Q: The target is a MarR family DNA-binding transcriptional regulator from Actinomycetota, possibly a single domain of it.

Target sequence: MTRANEAWESLMRAYAVLMKRFNAEDVWGDLTMREYDVLYQLSKCDSPLRMSELHRHVLLSQPALSRMVDRLTERNLVERHPDPGDRRGVRLSLTPAGRETQRAIGRPHARSVTRAFSTLTAEEIDQLAVITRKLAGNEEK

Starting minibinder: SDEDDADYFSQMLQQLIMLRMQLEDAEAEYDHLDDDDDHAEEVAAEIEEIRQQISTRTNQFQQQVDQEPNPEIAEAAREKYDELLEIFR

The two are predicted to dock like this:
């Protein structure tokens, strides 16, 4: 097995272990971890997003994302807006309640991430961030 | 070759990891639905489909490992499969 294939397998296993740990923690309230991720991704944006733009940032199928957006809208955490560039399209943003919910979950979740990474040194965490940004092709740097 | 066989087993295990993560997501969604939610049958059907794919690919993996002529490669594949099961217990 090549070094690249071994590294990829290790990354997938680490992701699975961490996501199972986070999903089991008592921080999500009435949301699933994936519904929180939707709120988080919307919170990072200064303007409403198209569904297709949101989909690029989450690990969900299009039908599953659509169902989650519907539920979040029904709970008044997400808001739909007409898309000025597309009569049939909508854009999505957080409501004030959605932003409050994102913050209320995000703080304890960030502490959980910090605890999970405590087995790594600060240098290892910094190197991991650099390496994964290279793999993702992050143009925002 | 031995390298081709190891890569093949790794690919099968990677598919199983992805399917089990998808199952986790679908089960979490289902558990958060109200009993009368319009999507309950759809999500339950997705869960059943994912479970069938996991069963099918697990059987395929085990059959291929049992047919592997190199015992070191077969044992490594079994060990990695056991580690996968521990993740998703």
């Amino acid at each position: 097995m090549t070094r690249a294939n071994e590294a990829w397998e290790s990354l997938m296993r680490a992701y699975a272990v961490l996501m199972k740990r986070f999903n089991a923690e008592d921080v999500w309230g009435d949301l699933t971890m994936r519904e929180y991720d939707v709120l988080y991704q919307l919170s990072k944006c200064d303007s409403p997003l198209r569904m297709s733009e949101l989909h690029r940032h989450v690990l969900l199928s299009q039908p599953a994302l659509s169902r989650m957006v519907d539920r979040l809208t029904e709970r008044n955490l997400v808001e739909r807006h007409p898309d000025p560039g597309d009569r049939r399209g909508v854009r999505l943003s957080l409501t004030p309640a959605g932003r409050e919910t994102q913050r209320a979950i995000g703080r304890p979740h960030a502490r959980s991430v910090t605890r999970a990474f405590s087995t790594l040194t600060a240098e290892e965490i910094d190197q991991l961030a650099v390496i994964t940004r290279k793999l993702a092709g992050n143009e925002e740097k | 070759s031995d390298e081709d066989d190891a890569d093949y087993f790794s690919q099968m295990l990677q598919q199983l990891i992805m399917l089990r993560m998808q199952l986790e997501d679908a089960e979490a969604e289902y558990d958060h639905l109200d009993d009368d939610d319009d999507h309950a049958e759809e999500v339950a059907a997705e869960i059943e489909e994912i479970r069938q794919q996991i069963s099918t690919r697990t059987n395929q993996f085990q059959q291929q490992v049992d047919q592997e002529p190199n015992p070191e490669i077969a044992e490594a594949a079994r060990e990695k499969y056991d580690e996968l099961l521990e993740i998703f217990r």

A: The structures and binding changes discussed here are all computational predictions, not measurements.

Q: What does the binder mutation Met21Leu do?

A: Met21, in helix 1, rests against the target's Ala16 and Met19. The mutation is computed to be favorable and enters the working design. Leu21 keeps Ala16 and trades Met19 for Tyr15, so its branched shape may suit this hydrophobic patch better. Elsewhere, binder Asp7 gains a hydrogen bond to the target's Thr2 backbone, while binder Lys80 loses a backbone hydrogen bond with Arg13.

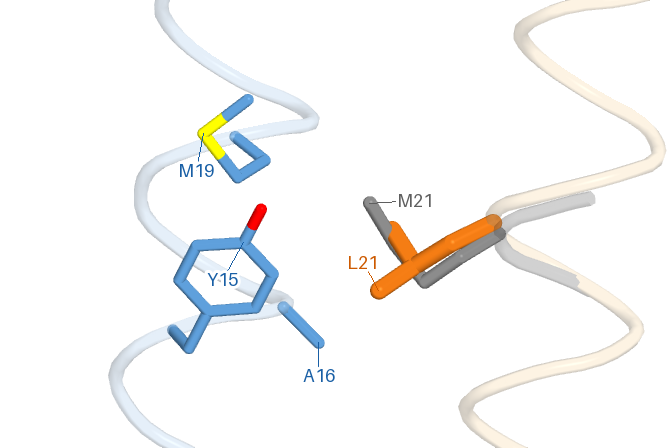
Met21Leu, with the old side chain in gray, the new one in orange, and target Tyr15, Ala16 and Met19 in blue. The close-ups each come from a single predicted structure, whose polar contacts are dashed; the description keeps to bonds found in a majority of the models.

Q: How does His39Asp, in helix 2, compare with that working design?

A: His39 contacts target Arg67. Predicted binding is unchanged, so histidine stays. Aspartate keeps that contact and adds a salt bridge to target Arg71, whose benefit may be offset by the cost of shedding water.

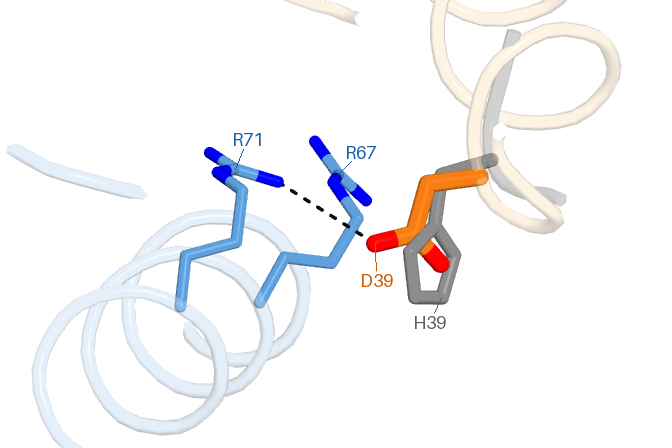
His39Asp beside target Arg67 and Arg71.

Q: What about Ala6Leu?

A: Ala6, early in helix 1, touches target Met1. The mutation is computed to be neutral and is not kept. Leucine reaches no further partner, so its extra bulk seems to add little.

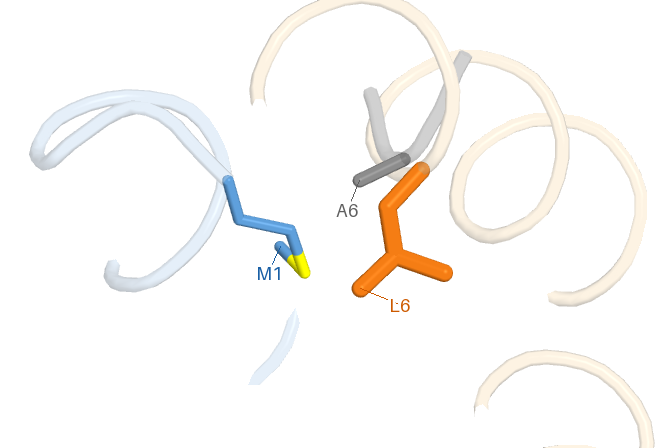
Ala6Leu with target Met1.

Q: And Glu29Trp, farther along that helix?

A: Glu29 forms salt bridges with target Arg67 and Arg71. Replacing it is predicted to destabilize the complex severely, and glutamate remains. Tryptophan lies against Glu35, Arg67, Met68 and Arg71 of the target but cannot form those bridges, and binder Leu33, Glu42 and Ile87 also lose contacts. Lost charge pairing and added bulk probably both contribute.

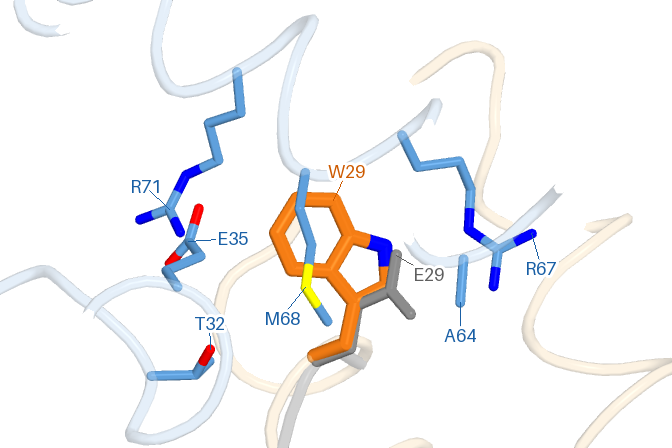
Glu29Trp among target residues including Glu35, Arg67, Met68 and Arg71.

Q: What happens with Leu21Arg?

A: Leu21 sits against target Tyr15 and Ala16. This mutation is expected to reduce affinity sharply and is dropped. Arginine reaches target Met19 but brings its positive charge near Arg34, while binder Asp7 and Glu24 lose contacts. Repulsion and a poor match to the hydrophobic patch are the likely causes.

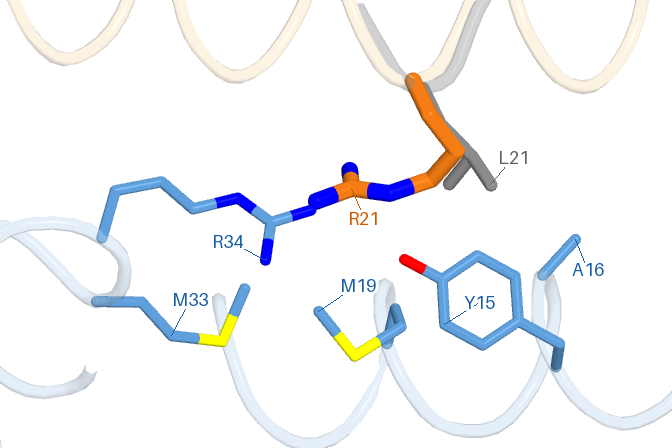
Leu21Arg with target Tyr15, Ala16, Met19, Met33 and Arg34.

Q: How does Glu83Gly, in helix 3, fare?

A: Glu83 only grazes target Arg13. Predicted binding holds level, and the working design stays as it is. Glycine makes no lasting contact, but there is apparently little to lose here.

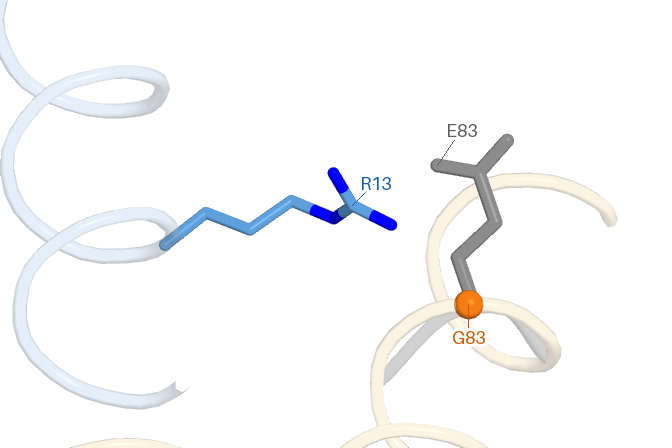
Glu83Gly near target Arg13.

Q: What comes of the Ala6Pro round?

A: Ala6 still touches target Met1. Proline is computed to be unfavorable and is discarded. It has no stable partner, binder Glu3 lets go of target Met1 and Thr2, and binder Asp7 loses its hydrogen bond to the Thr2 backbone. Since leucine is tolerated, the likely problem is the helix backbone: proline restricts its geometry and lacks an amide hydrogen.

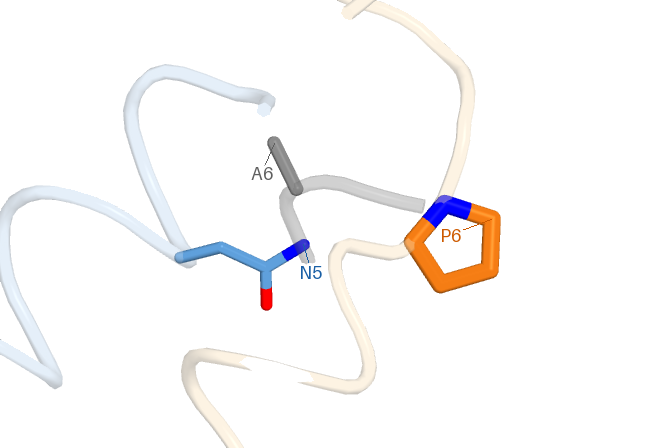
Ala6Pro near target Asn5, with the old binder overlaid on the new pose.

Q: What does Glu3Ser do?

A: Glu3, near the start of helix 1, leans on target Met1 and Thr2. No real change in affinity is expected, so glutamate stays. Serine merely brushes those residues, suggesting that this side chain contributes little.

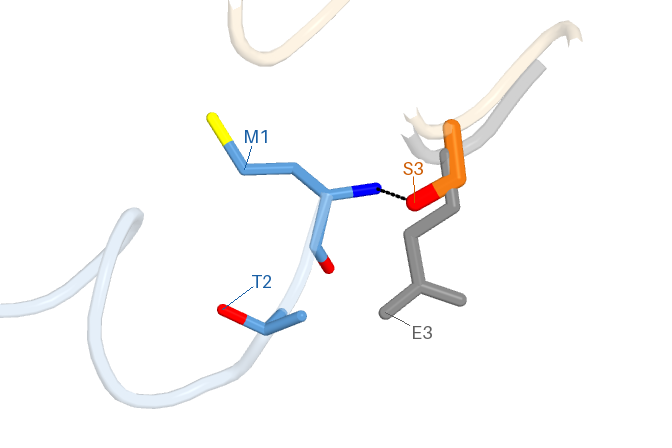
Glu3Ser beside target Met1 and Thr2.

Q: And Gln14Leu?

A: Gln14, in helix 1, lies against target Trp8, Glu9 and Met12 and hydrogen-bonds to Trp8. Predicted binding is unchanged, and the mutation is set aside. Leucine touches the same residues without the hydrogen bond, so either that bond matters little or nonpolar contact makes up for it.

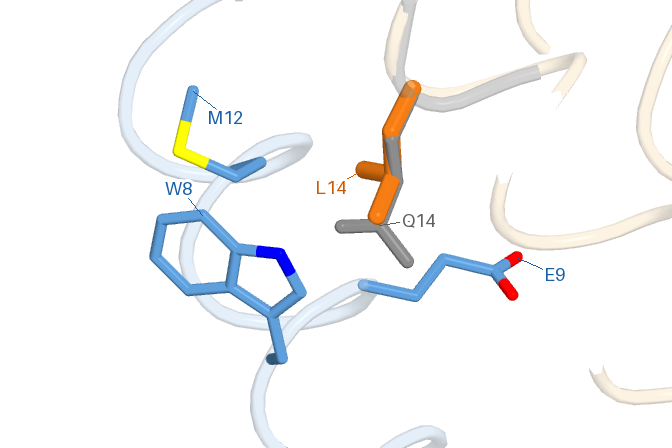
Gln14Leu with target Trp8, Glu9 and Met12.

Q: What is the effect of Glu46Ala?

A: Glu46, in helix 2, makes a salt bridge to target Arg67. Predicted binding is reduced, so glutamate is retained. Alanine has no persistent contact with the target, and the missing charge pair is the likely cause. Binder Ile87 also loses contact with target Arg13, but that happens with the neutral Gln14Leu too.

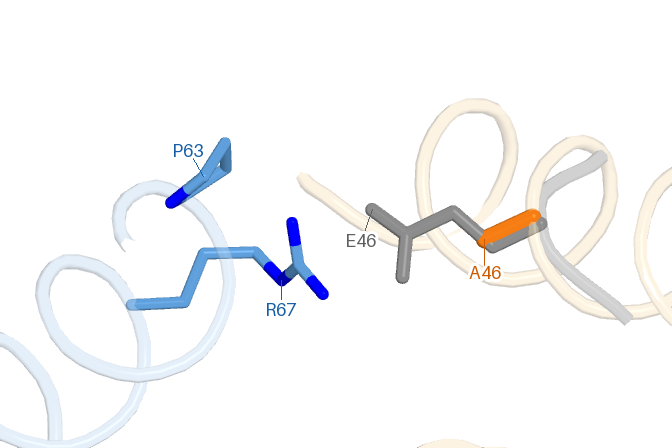
Glu46Ala near target Pro63 and Arg67.

Q: How about Gln14Met?

A: Gln14 again starts against target Trp8, Glu9 and Met12, with its hydrogen bond to Trp8. The mutation is predicted to stabilize the complex and joins Leu21 in the working design. Met14 gives up Trp8 but keeps Glu9 and Met12, and binder Asp7 gains contact and a further hydrogen bond with target Thr2. Because leucine brings no gain, hydrophobicity alone is an unlikely explanation. Methionine's flexible, unbranched chain may fit better, though the contacts do not settle this.

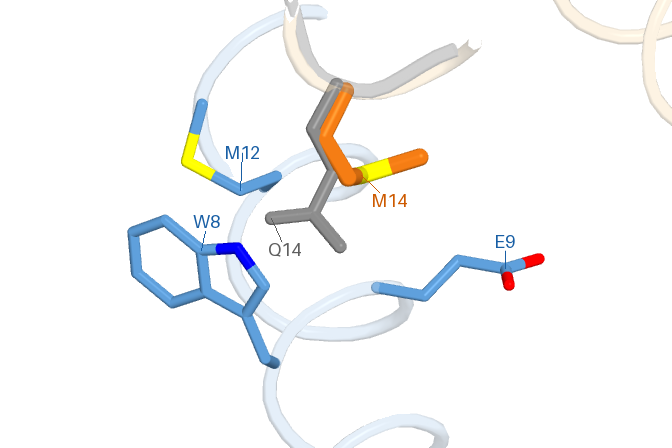
Gln14Met with target Trp8, Glu9 and Met12.

Q: What does Ala6Ser do in this working design?

A: Ala6 rests on target Met1. The computed result is about the same, and alanine stays. Serine preserves the contact, as leucine does, so the position seems tolerant of both size and polarity.

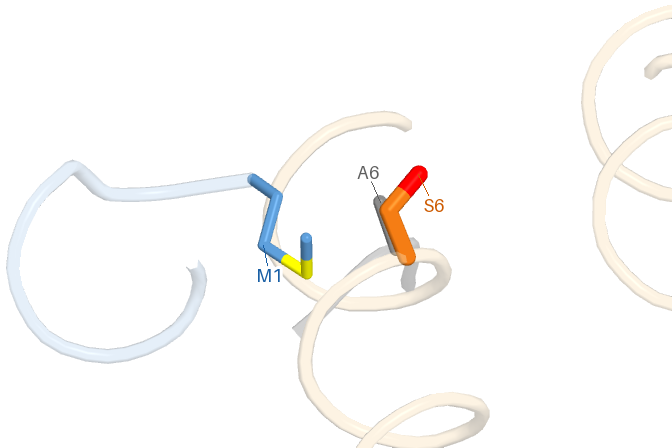
Ala6Ser beside target Met1.

Q: And Leu33Ser?

A: Leu33, in the loop after helix 1, contacts target Arg71. The mutation is expected to leave affinity much as it is and is not adopted. Serine hardly reaches Arg71, which implies that the leucine contact is dispensable.

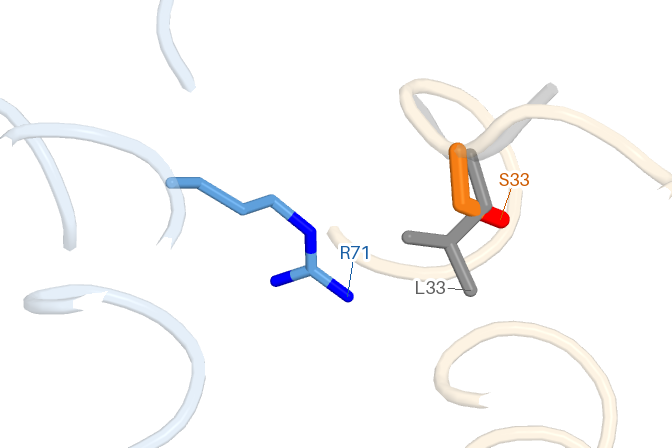
Leu33Ser near target Arg71.

Q: How does the Ala28Ile round go?

A: Ala28, in helix 1, makes only glancing contact with target Thr32. Isoleucine is computed to be neutral and is not carried forward. It settles against target Asn23 and Thr32, but these polar neighbors may offer a hydrophobic side chain little reward.

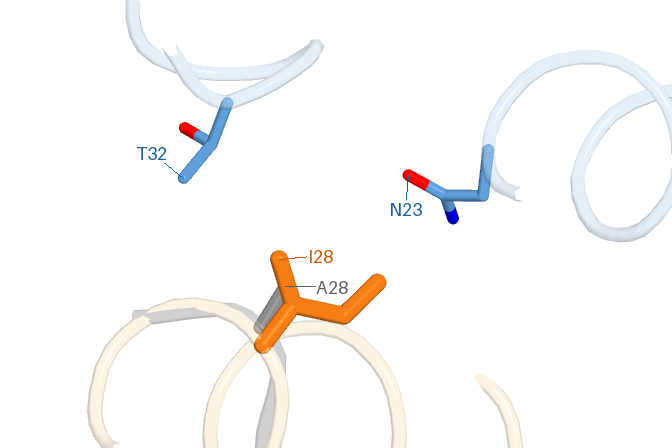
Ala28Ile with target Asn23 and Thr32.

Q: What about Ser10Pro?

A: Ser10, within helix 1, hydrogen-bonds to target Glu9. The mutation is computed to be strongly unfavorable, so serine remains. Proline loses that bond and only skims target Met1 and Glu9. Binder Glu3 and Ala6 lose their hold on the target's N-terminus, and binder Lys80 comes near the like-charged Arg13. A distorted helix probably compounds the loss of the hydrogen bond, though this round cannot separate the two effects.

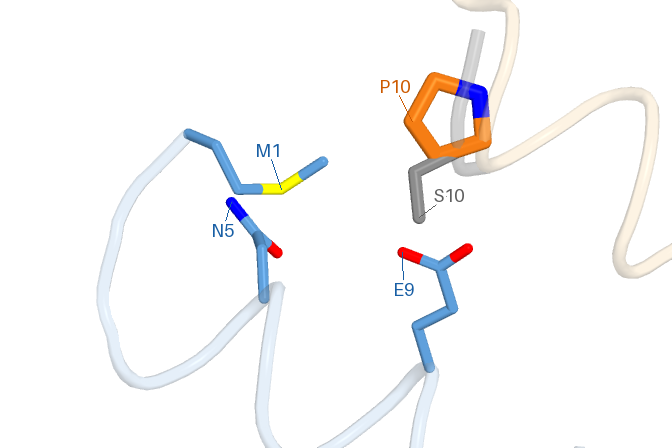
Ser10Pro with target Met1, Asn5 and Glu9.

Q: What happens with Glu3Gln?

A: Glu3 lies against target Met1 and Thr2. Predicted binding is essentially unchanged, and the mutation is left out. Glutamine keeps those contacts, although binder Asp7 loses some of its grip on Thr2. As with serine, the charge here appears unnecessary.

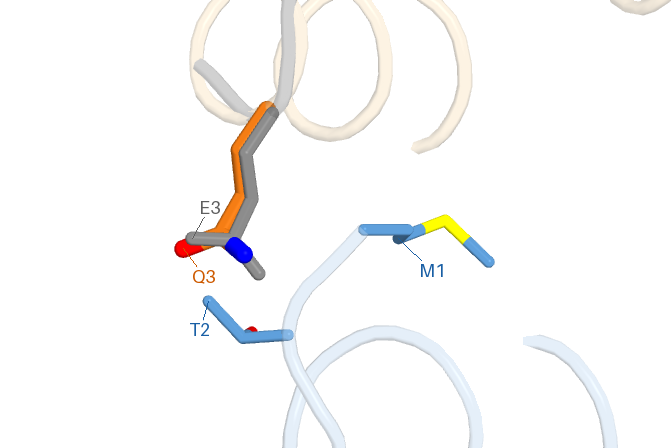
Glu3Gln beside target Met1 and Thr2.

Q: Which design comes out best overall?

A: It is Met21Leu + Gln14Met, which has a confidently modelled interface and improved predicted binding over the start.

Final sequence: SDEDDADYFSQMLMQLIMLRLQLEDAEAEYDHLDDDDDHAEEVAAEIEEIRQQISTRTNQFQQQVDQEPNPEIAEAAREKYDELLEIFR

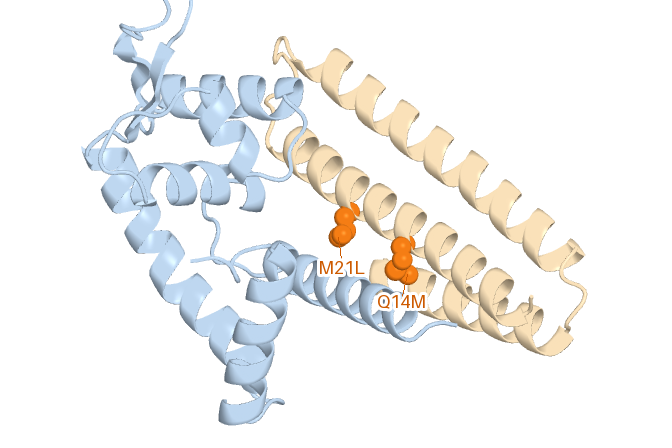
The final complex, with the target in pale blue, the binder in pale orange, and binder Met14 and Leu21 as orange spheres.

Q: What does this target want from a binder?

A: The predictions favor well-fitted hydrophobic side chains in the middle of helix 1: methionine at 14 against target Glu9 and Met12, and leucine at 21 against Tyr15 and Ala16. They also favor acidic residues at 29 and 46, facing the target's basic patch of Arg67 and Arg71. Binder Glu24, Asp25, Glu42 and Lys80 form modelled salt bridges with target Lys20, Arg34, Arg67 and Glu9, respectively, but no round tests them directly.

They disfavor proline at 6 or 10, arginine at 21, and giving up the salt bridges at 29 or 46. The substitutions tried at 3, 28, 33, 39 and 83 make little predicted difference, even where they add a contact, so the priorities are an intact helix 1, its hydrophobic fit and the existing charge pairs.